Shaping an antibody Fv against a YcfA-like protein

The target is a bacterial YcfA-like protein: MSKAEKLLAKMRTNPRGWRIDELETVAKRFGIDVRKTGGSHFVFLHPDSELAVTIPFKRPIKPVYVTQFLALLDDIGAEE

The site is a loop with neighbouring strands and the end of a helix. Facing it is the starting antibody Fv: VH: QVQLQESGPGLVKPSQTLSLTCSFSGFSKTVGSMSAGWIRQPSGKGLEWLAYISSDGDTNYNPSLKSRLTISKDTSKNQVSLKITSVTAADTAVYFCARINRGMFVYWGQGTLVTVSS VL: DIQMTQSTSSLSASVGDRVTITCRASQRINEQLAWYQQKPGKAVKLLIYYANLLRSGVPSRFSGSGSGTDYTLTISSLQQEDFATYFCQQYLSLPLTFGQGTKLEIK

The two are predicted to dock like this:
């Protein structure tokens, strides 16, 4: 498994304690586009999904946002 | 490989109903979980959005064609269909189906020509 | 309704040229703008969405920019396969509307 696939598997087990750079690593592996608007939010998008995940620049990332990010991956069929 | 394929009558007489079908294949989802719609292009002219049906079944129509349009899904056949009633020569165009996301047309078929003529 | 205007209907260029295609909305569209490439006999391709997000698999010579009402598509070094018609489209509100298209032709 790639680094991104290992991170994804861990996120599915526990959505707590993740950094934005870890989400970006997973996003790149699965073709998810990342928009950084105004320096306050990251927006994760994929053309095959109607979901958009908006995550504020605030540490730590709240688990609700990791759960929404995982829902985006599920919607595009990124599961192993 | 993903594919959208339009199927239509080729030729339709004025005042009749034009029926179009779009078949989806190669996607990880069925049309029951997709938003999809129709765009047309008269010869030498621009693109006109006609209708889309949302993943949850909600329908949206271009008001310029008013109540002449009906869009529907058939999940068992993995198809999306469009009907246009009371056609005239102005309805002559190439008709495209597309998968839609947020109002963007993400995947398109190659289009099918429909001619309205006596 | 939001009207989309592509002021240039056709544009001649040579391989290797930098090409810019413009698109103007009749009102602000919050960067909810897509660019499409159309070639005869082929399915239309989505190139760019949210004005500047390059779709995965689209060559990096394509880029988009703009905000408010004014948007551009740029091809940094034109290739033989880039001769096509390009459409912009807004998706802020219904009805969904397209620009008239810009045909990019070989010089």
């Amino acid at each position: 498994m790639s680094k991104a696939e290992k991170l994804l598997a861990k996120m599915r087990t526990n959505p707590r304690g993740w950094r934005i750079d870890e989400l970006e690593t997973v996003a790149k592996r699965f073709g998810i586009d990342v928009r950084k608007t105004g320096g306050s939010h990251f927006v994760f998008l994929h053309p095959d999904s109607e979901l958009a995940v908006t995550i504020p620049f605030k540490r730590p990332i709240k688990p609700v946002y990791v759960t929404q990010f995982l829902a985006l991956l599920d919607d595009i069929g990124a599961e192993e | 490989q993903v594919q959208l394929q339009e199927s239509g009558p080729g030729l339709v007489k004025p005042s009749q109903t034009l029926s179009l079908t779009c078949s989806f294949s190669g996607f990880s989802k069925t049309v029951g979980s997709m938003s999809a719609g129709w765009i047309r292009q008269p010869s030498g002219k621009g693109l006109e959005w006609l209708a889309y049906i949302s993943s949850d079944g909600d329908t949206n129509y271009n008001p310029s064609l008013k109540s002449r349009l009906t869009i529907s899904k058939d999940t068992s056949k993995n198809q999306v269909s469009l009907k246009i009633t009371s056609v005239t020569a102005a309805d002559t165009a190439v008709y495209f189906c597309a998968r839609i996301n947020r109002g963007m047309f993400v995947y398109w078929g190659q289009g099918t020509l429909v001619t309205v003529s006596s | 309704d939001i009207q989309m205007t592509q002021s240039t209907s056709s544009l001649s260029a040579s391989v290797g040229d930098r090409v810019t295609i413009t698109c103007r909305a009749s009102q602000r569209i919050n960067e909810q703008l897509a660019w499409y490439q159309q070639k005869p006999g082929k399915a239309v391709k989505l190139l760019i969405y949210y004005a500047n997000l390059l779709r995965s698999g689209v060559p990096s010579r394509f880029s988009g920019s703009g905000s408010g009402t004014d948007y551009t598509l740029t091809i940094s070094s034109l290739q033989q396969e880039d001769f096509a018609t390009y459409f912009c489209q807004q998706y802020l509100s219904l009805p969904l509307t397209f620009g008239q298209g810009t045909k990019l032709e070989i010089k």

Numbering runs sequentially along each chain. The heavy chain meets the target's H46–E50 loop and helix residue D75, while the light chain covers target P47 and strand residues D33, R35 and L45. All complexes and binding outcomes here are computed, not measured. Each variant is built on and compared with the reference, the best design so far.

Is the binder weaker or stronger with heavy-chain S35G? Neither, by prediction. Glycine gives up serine's hydrogen bond to target E50, and heavy-chain N101 loses its bond to the target H46 backbone. The contacts do not explain why this is tolerated. The reference stays.

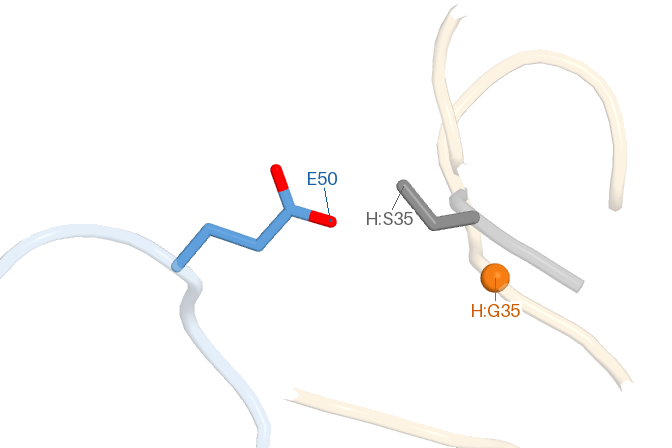
Heavy-chain S35G beside target E50, with the old side chain gray, the new orange and the target blue. Throughout, dashed lines are the polar contacts of just the one model drawn; the text counts only contacts that most of the models share.

True or false: heavy-chain S28G with N101G changes binding very little? False; predicted binding deteriorates, and no reliable pose emerges. S28 only grazes target I76, whereas N101 hydrogen-bonds to the backbone of target H46, P47 and S49. Losing that amide is the likelier cause, though neither mutation is isolated.

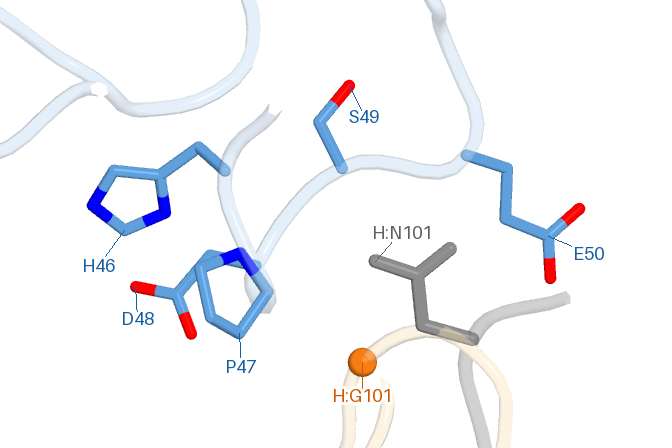
Heavy-chain N101G beside the target's H46–E50 loop.

Would you keep heavy-chain I100V or drop it? Keep it; predicted binding improves, making this the reference. Both side chains at this CDR-H3 position merely brush target E50, and heavy-chain N101 loses its bond to target H46, so the contacts leave the gain unexplained.

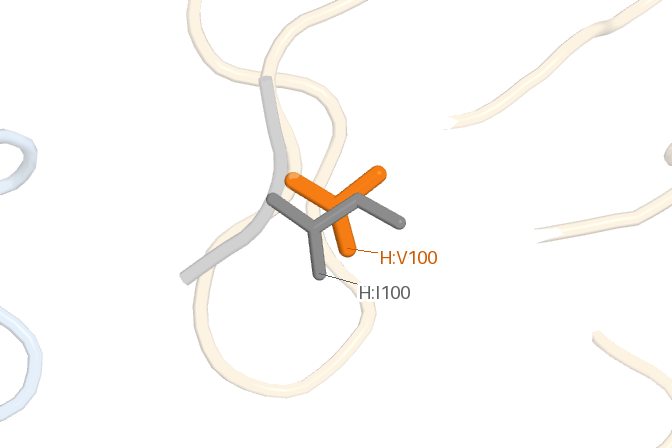
Heavy-chain I100V, with no target residue close enough to draw.

Does the heavy-chain R99I variant bind more tightly than the reference? No, it is predicted to bind far less tightly and cannot be placed with confidence. Arginine lies against target D48 and hydrogen-bonds to its backbone. Short, nonpolar isoleucine has no side-chain donor and probably suits this acidic spot poorly.

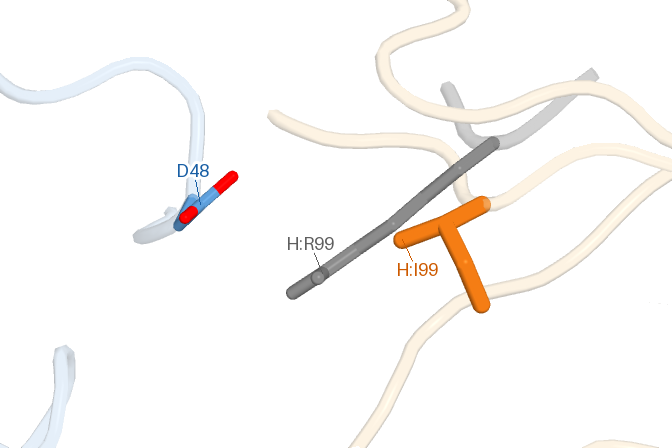
Heavy-chain R99I beside target D48.

How would you rate heavy-chain S55N? Most likely harmful to predicted binding. Serine and asparagine both hydrogen-bond to target E50 from CDR-H2, so the contacts offer no clear reason. Serine stays for now.

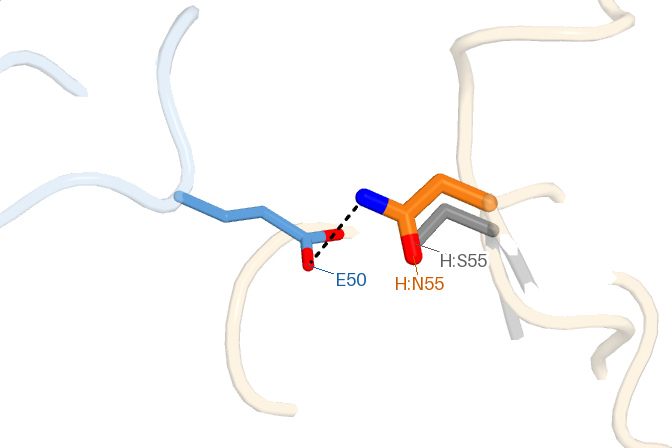
Heavy-chain S55N beside target E50.

Is the binder weaker or stronger with heavy-chain N101A and V106I? Much weaker, by prediction, with no dependable pose. Alanine removes the amide that bonds to the backbone of target P47 and S49, while isoleucine adds bulk where valine already rests on P47. Either lost bonds or crowding could be responsible.

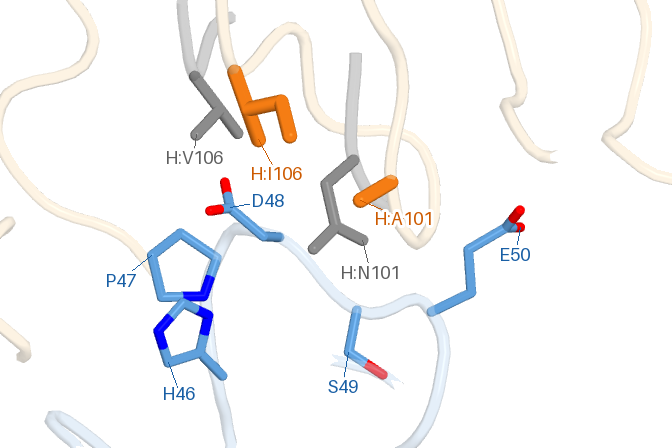
Heavy-chain N101A and V106I beside the target's H46–E50 loop.

True or false: combining light-chain Y49H, Y50D, R55K and S56T changes binding very little? False; predicted binding deteriorates sharply, leaving the pose uncertain. In the reference, Y49 hydrogen-bonds to target D33 and Y50 covers target R35 and L45, while R55 and S56 hardly reach the target. Replacing the tyrosines plausibly costs most, but the effects cannot be separated.

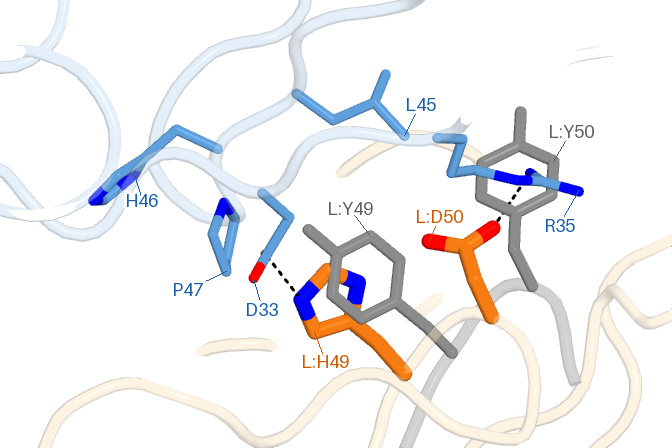
Light-chain Y49H and Y50D near target D33, R35, L45 and P47.

Would you keep heavy-chain V106L with Y107H? Drop it; predicted binding suffers badly, and no convincing complex forms. V106 sits against target P47, and Y107 both touches and hydrogen-bonds to target D48. Leucine may fit the proline poorly, and the shorter histidine may miss the aspartate.

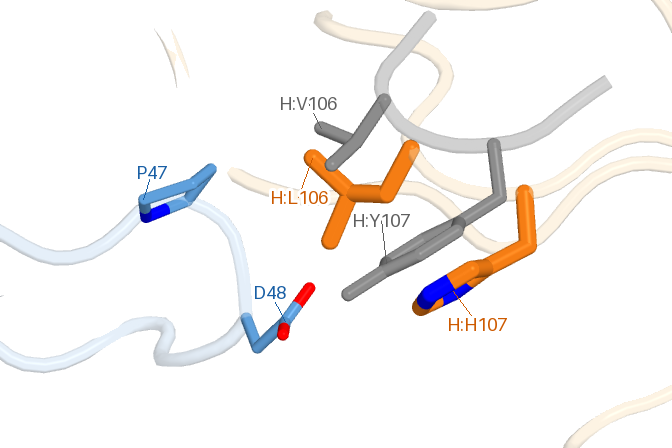
Heavy-chain V106L and Y107H beside target P47 and D48.

Does the variant with heavy-chain S28N and light-chain Y50W bind more tightly? Yes, by prediction, and it becomes the reference. Where serine has no lasting contact, asparagine hydrogen-bonds to the target D75 backbone. Tryptophan gives up target L45 but stays against R35, whose positive charge can suit a broad aromatic ring. Heavy-chain K29 loses its packing against target D75. Either mutation could supply the gain.

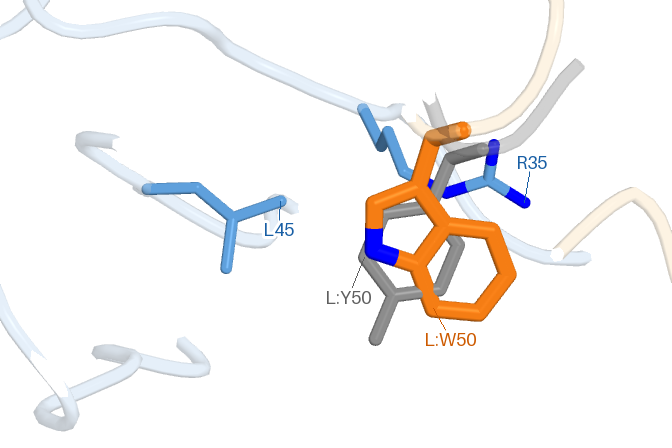
Light-chain Y50W beside target R35 and L45.

How would you rate heavy-chain N28F, S55N and D56K together with light-chain R55F? Most likely beneficial to predicted binding, and all are carried forward. Heavy-chain F28 trades a hydrogen bond for packing across target D75, I76 and G77. Light-chain F55 settles against target P47, which arginine only skims. Heavy-chain K29 regains its packing on target D75, and heavy-chain N101 its bond to target H46.

Meanwhile, heavy-chain position 55 loses its bond to target E50, and position 56 makes no steady contact before or after. The new rings, able to bury nonpolar surface, seem the likeliest contributors, though neither is tested alone.

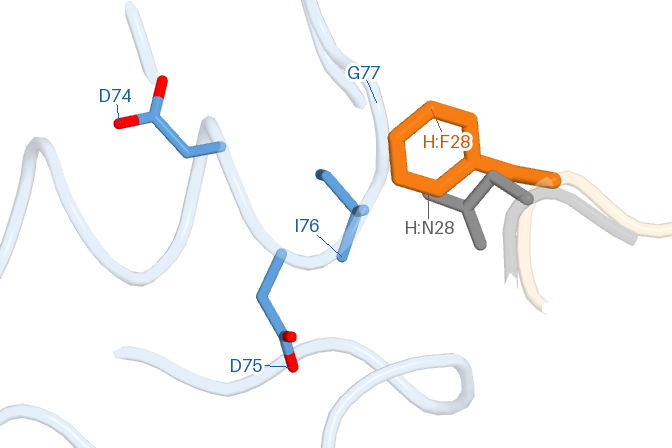
Heavy-chain N28F beside target D74, D75, I76 and G77.

Is the binder weaker or stronger with heavy-chain S35A? Weaker, by prediction. Alanine lacks the hydroxyl that bonds to target E50, and heavy-chain F28 slips off target D75. Since glycine loses the same bond without penalty in the starting design, the methyl group or the changed surroundings may matter here.

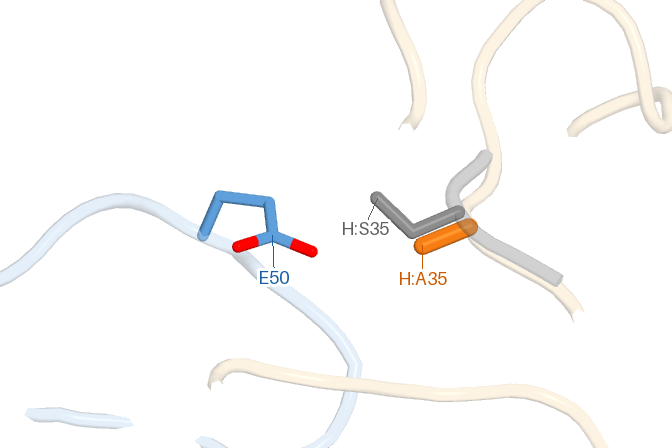
Heavy-chain S35A beside target E50.

True or false: heavy-chain N101D with light-chain Y49V changes binding very little? False; predicted binding deteriorates greatly, with no trustworthy pose. Aspartate resembles asparagine in shape but cannot donate hydrogen bonds to the target loop, and it brings negative charge near target D48 and E50. Valine lacks the hydroxyl and ring with which tyrosine meets target D33 and P47. Both mutations may hurt.

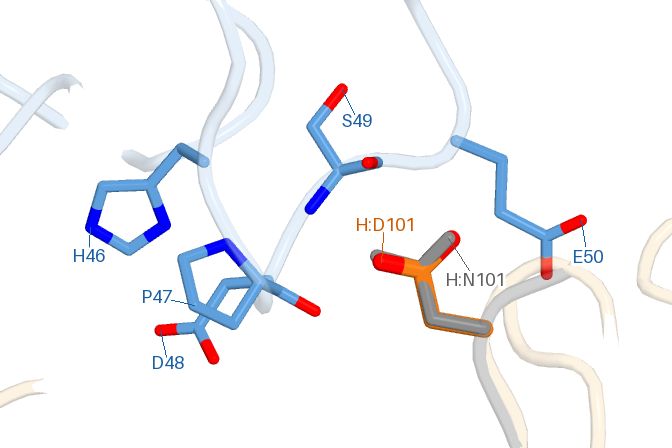
Heavy-chain N101D, laid onto the reference pose, beside the target's H46–E50 loop.

Would you keep light-chain L53Y with F55I? Drop it; predicted binding suffers. Tyrosine keeps leucine's contacts with target D33 and R35 and adds a bond to the V34 backbone, while isoleucine still touches target P47. However, CDR-H3 contacts shift: despite some gains, heavy-chain N101 loses its bonds to target H46 and S49, and heavy-chain R99 its packing on target D48. Those losses may outweigh the additions.

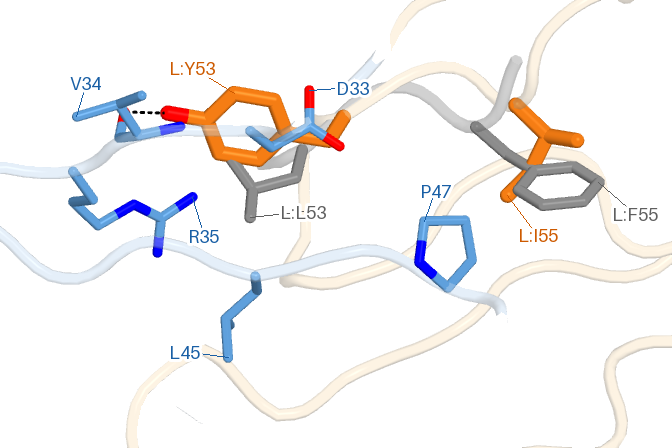
Light-chain L53Y and F55I near target D33, V34, R35 and P47.

Does the variant with heavy-chain N55K and N101T bind more tightly? No, less tightly, by prediction. Position 55 only grazes target E50 either way. Threonine nestles against target P47, S49 and E50 and keeps the backbone bond to P47, but loses those to H46 and S49. Extra packing apparently fails to replace the amide, although the lysine may also contribute.

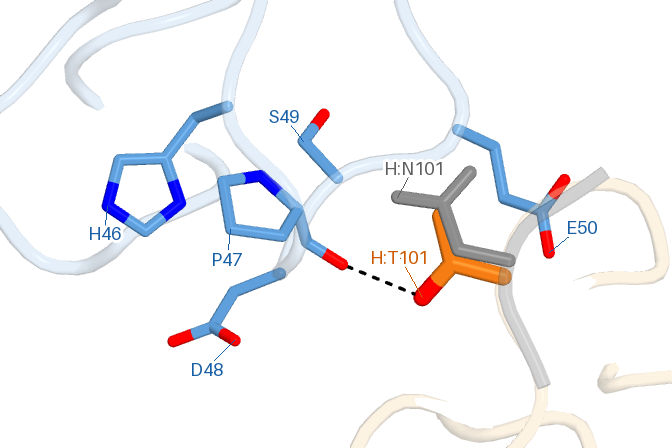
Heavy-chain N101T beside the target's H46–E50 loop.

How would you rate heavy-chain F28N with light-chain Y49F? Most likely very harmful to predicted binding, and the pose is unresolved. F28N removes the ring lying across target D75–G77, and Y49F removes the hydroxyl that bonds to target D33. An earlier reference tolerates heavy-chain N28, which casts suspicion on the lost hydroxyl without isolating it.

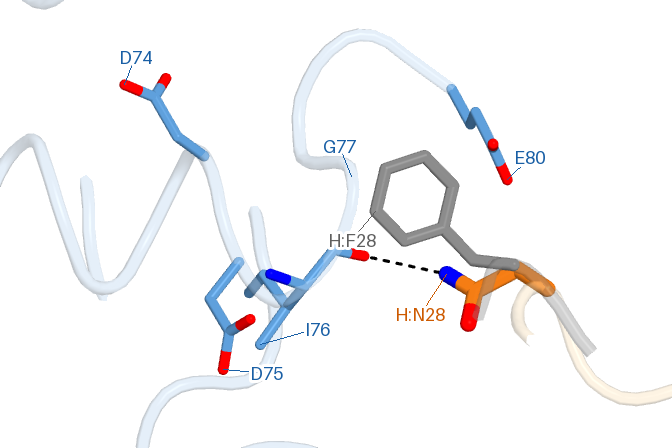
Heavy-chain F28N near target D74–G77 and E80.

Is the binder weaker or stronger with heavy-chain N101Q and light-chain E31K? Far weaker, by prediction, with no credible placement. Glutamine keeps the amide but may push it too far to bond with the target loop. E31K replaces a salt bridge to target R35 with a potentially repulsive positive charge.

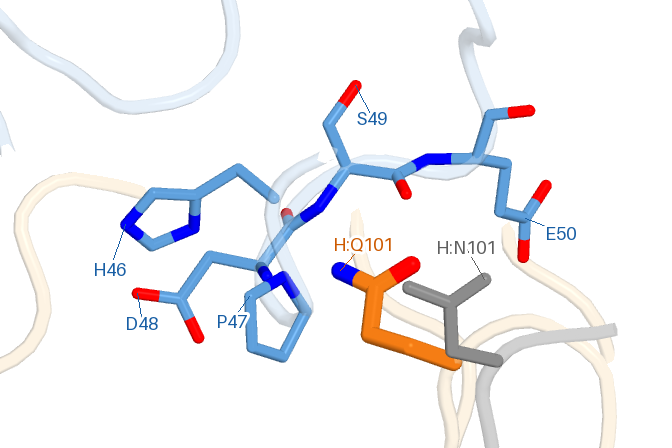
Heavy-chain N101Q beside the target's H46–E50 loop.

The best design carries heavy-chain S28F, S55N, D56K and I100V with light-chain Y50W and R55F. It is predicted to bind far better than the start, with moderate confidence in its modelled interface: VH: QVQLQESGPGLVKPSQTLSLTCSFSGFFKTVGSMSAGWIRQPSGKGLEWLAYISNKGDTNYNPSLKSRLTISKDTSKNQVSLKITSVTAADTAVYFCARVNRGMFVYWGQGTLVTVSS VL: DIQMTQSTSSLSASVGDRVTITCRASQRINEQLAWYQQKPGKAVKLLIYWANLLFSGVPSRFSGSGSGTDYTLTISSLQQEDFATYFCQQYLSLPLTFGQGTKLEIK

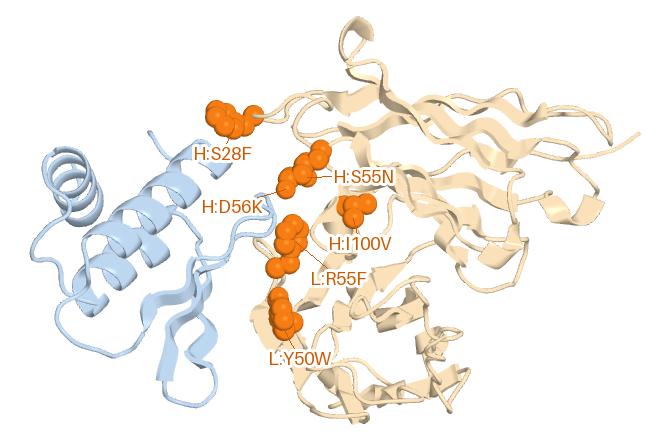
The final complex, with the target pale blue, the binder pale orange and changed side chains as orange spheres.

At the target's central loop, the predictions favor well-placed hydrogen bonds from the heavy chain: N101 and R99 to the backbone, Y107 to target D48 and S35 to target E50. They prefer valine to isoleucine at heavy-chain 100, and nonpolar heavy-chain V106 and light-chain F55 around target P47.

Around that core, the favored design sets heavy-chain F28 and K29 by target D75, light-chain Y49 at target D33, and aromatic W50 and acidic E31 of the light chain at target R35. Many of these preferences come from combined mutations. The predictions argue most against replacing heavy-chain R99 or N101 or light-chain Y49, and caution against enlarging heavy-chain V106 or trading bonds to the loop backbone for extra packing.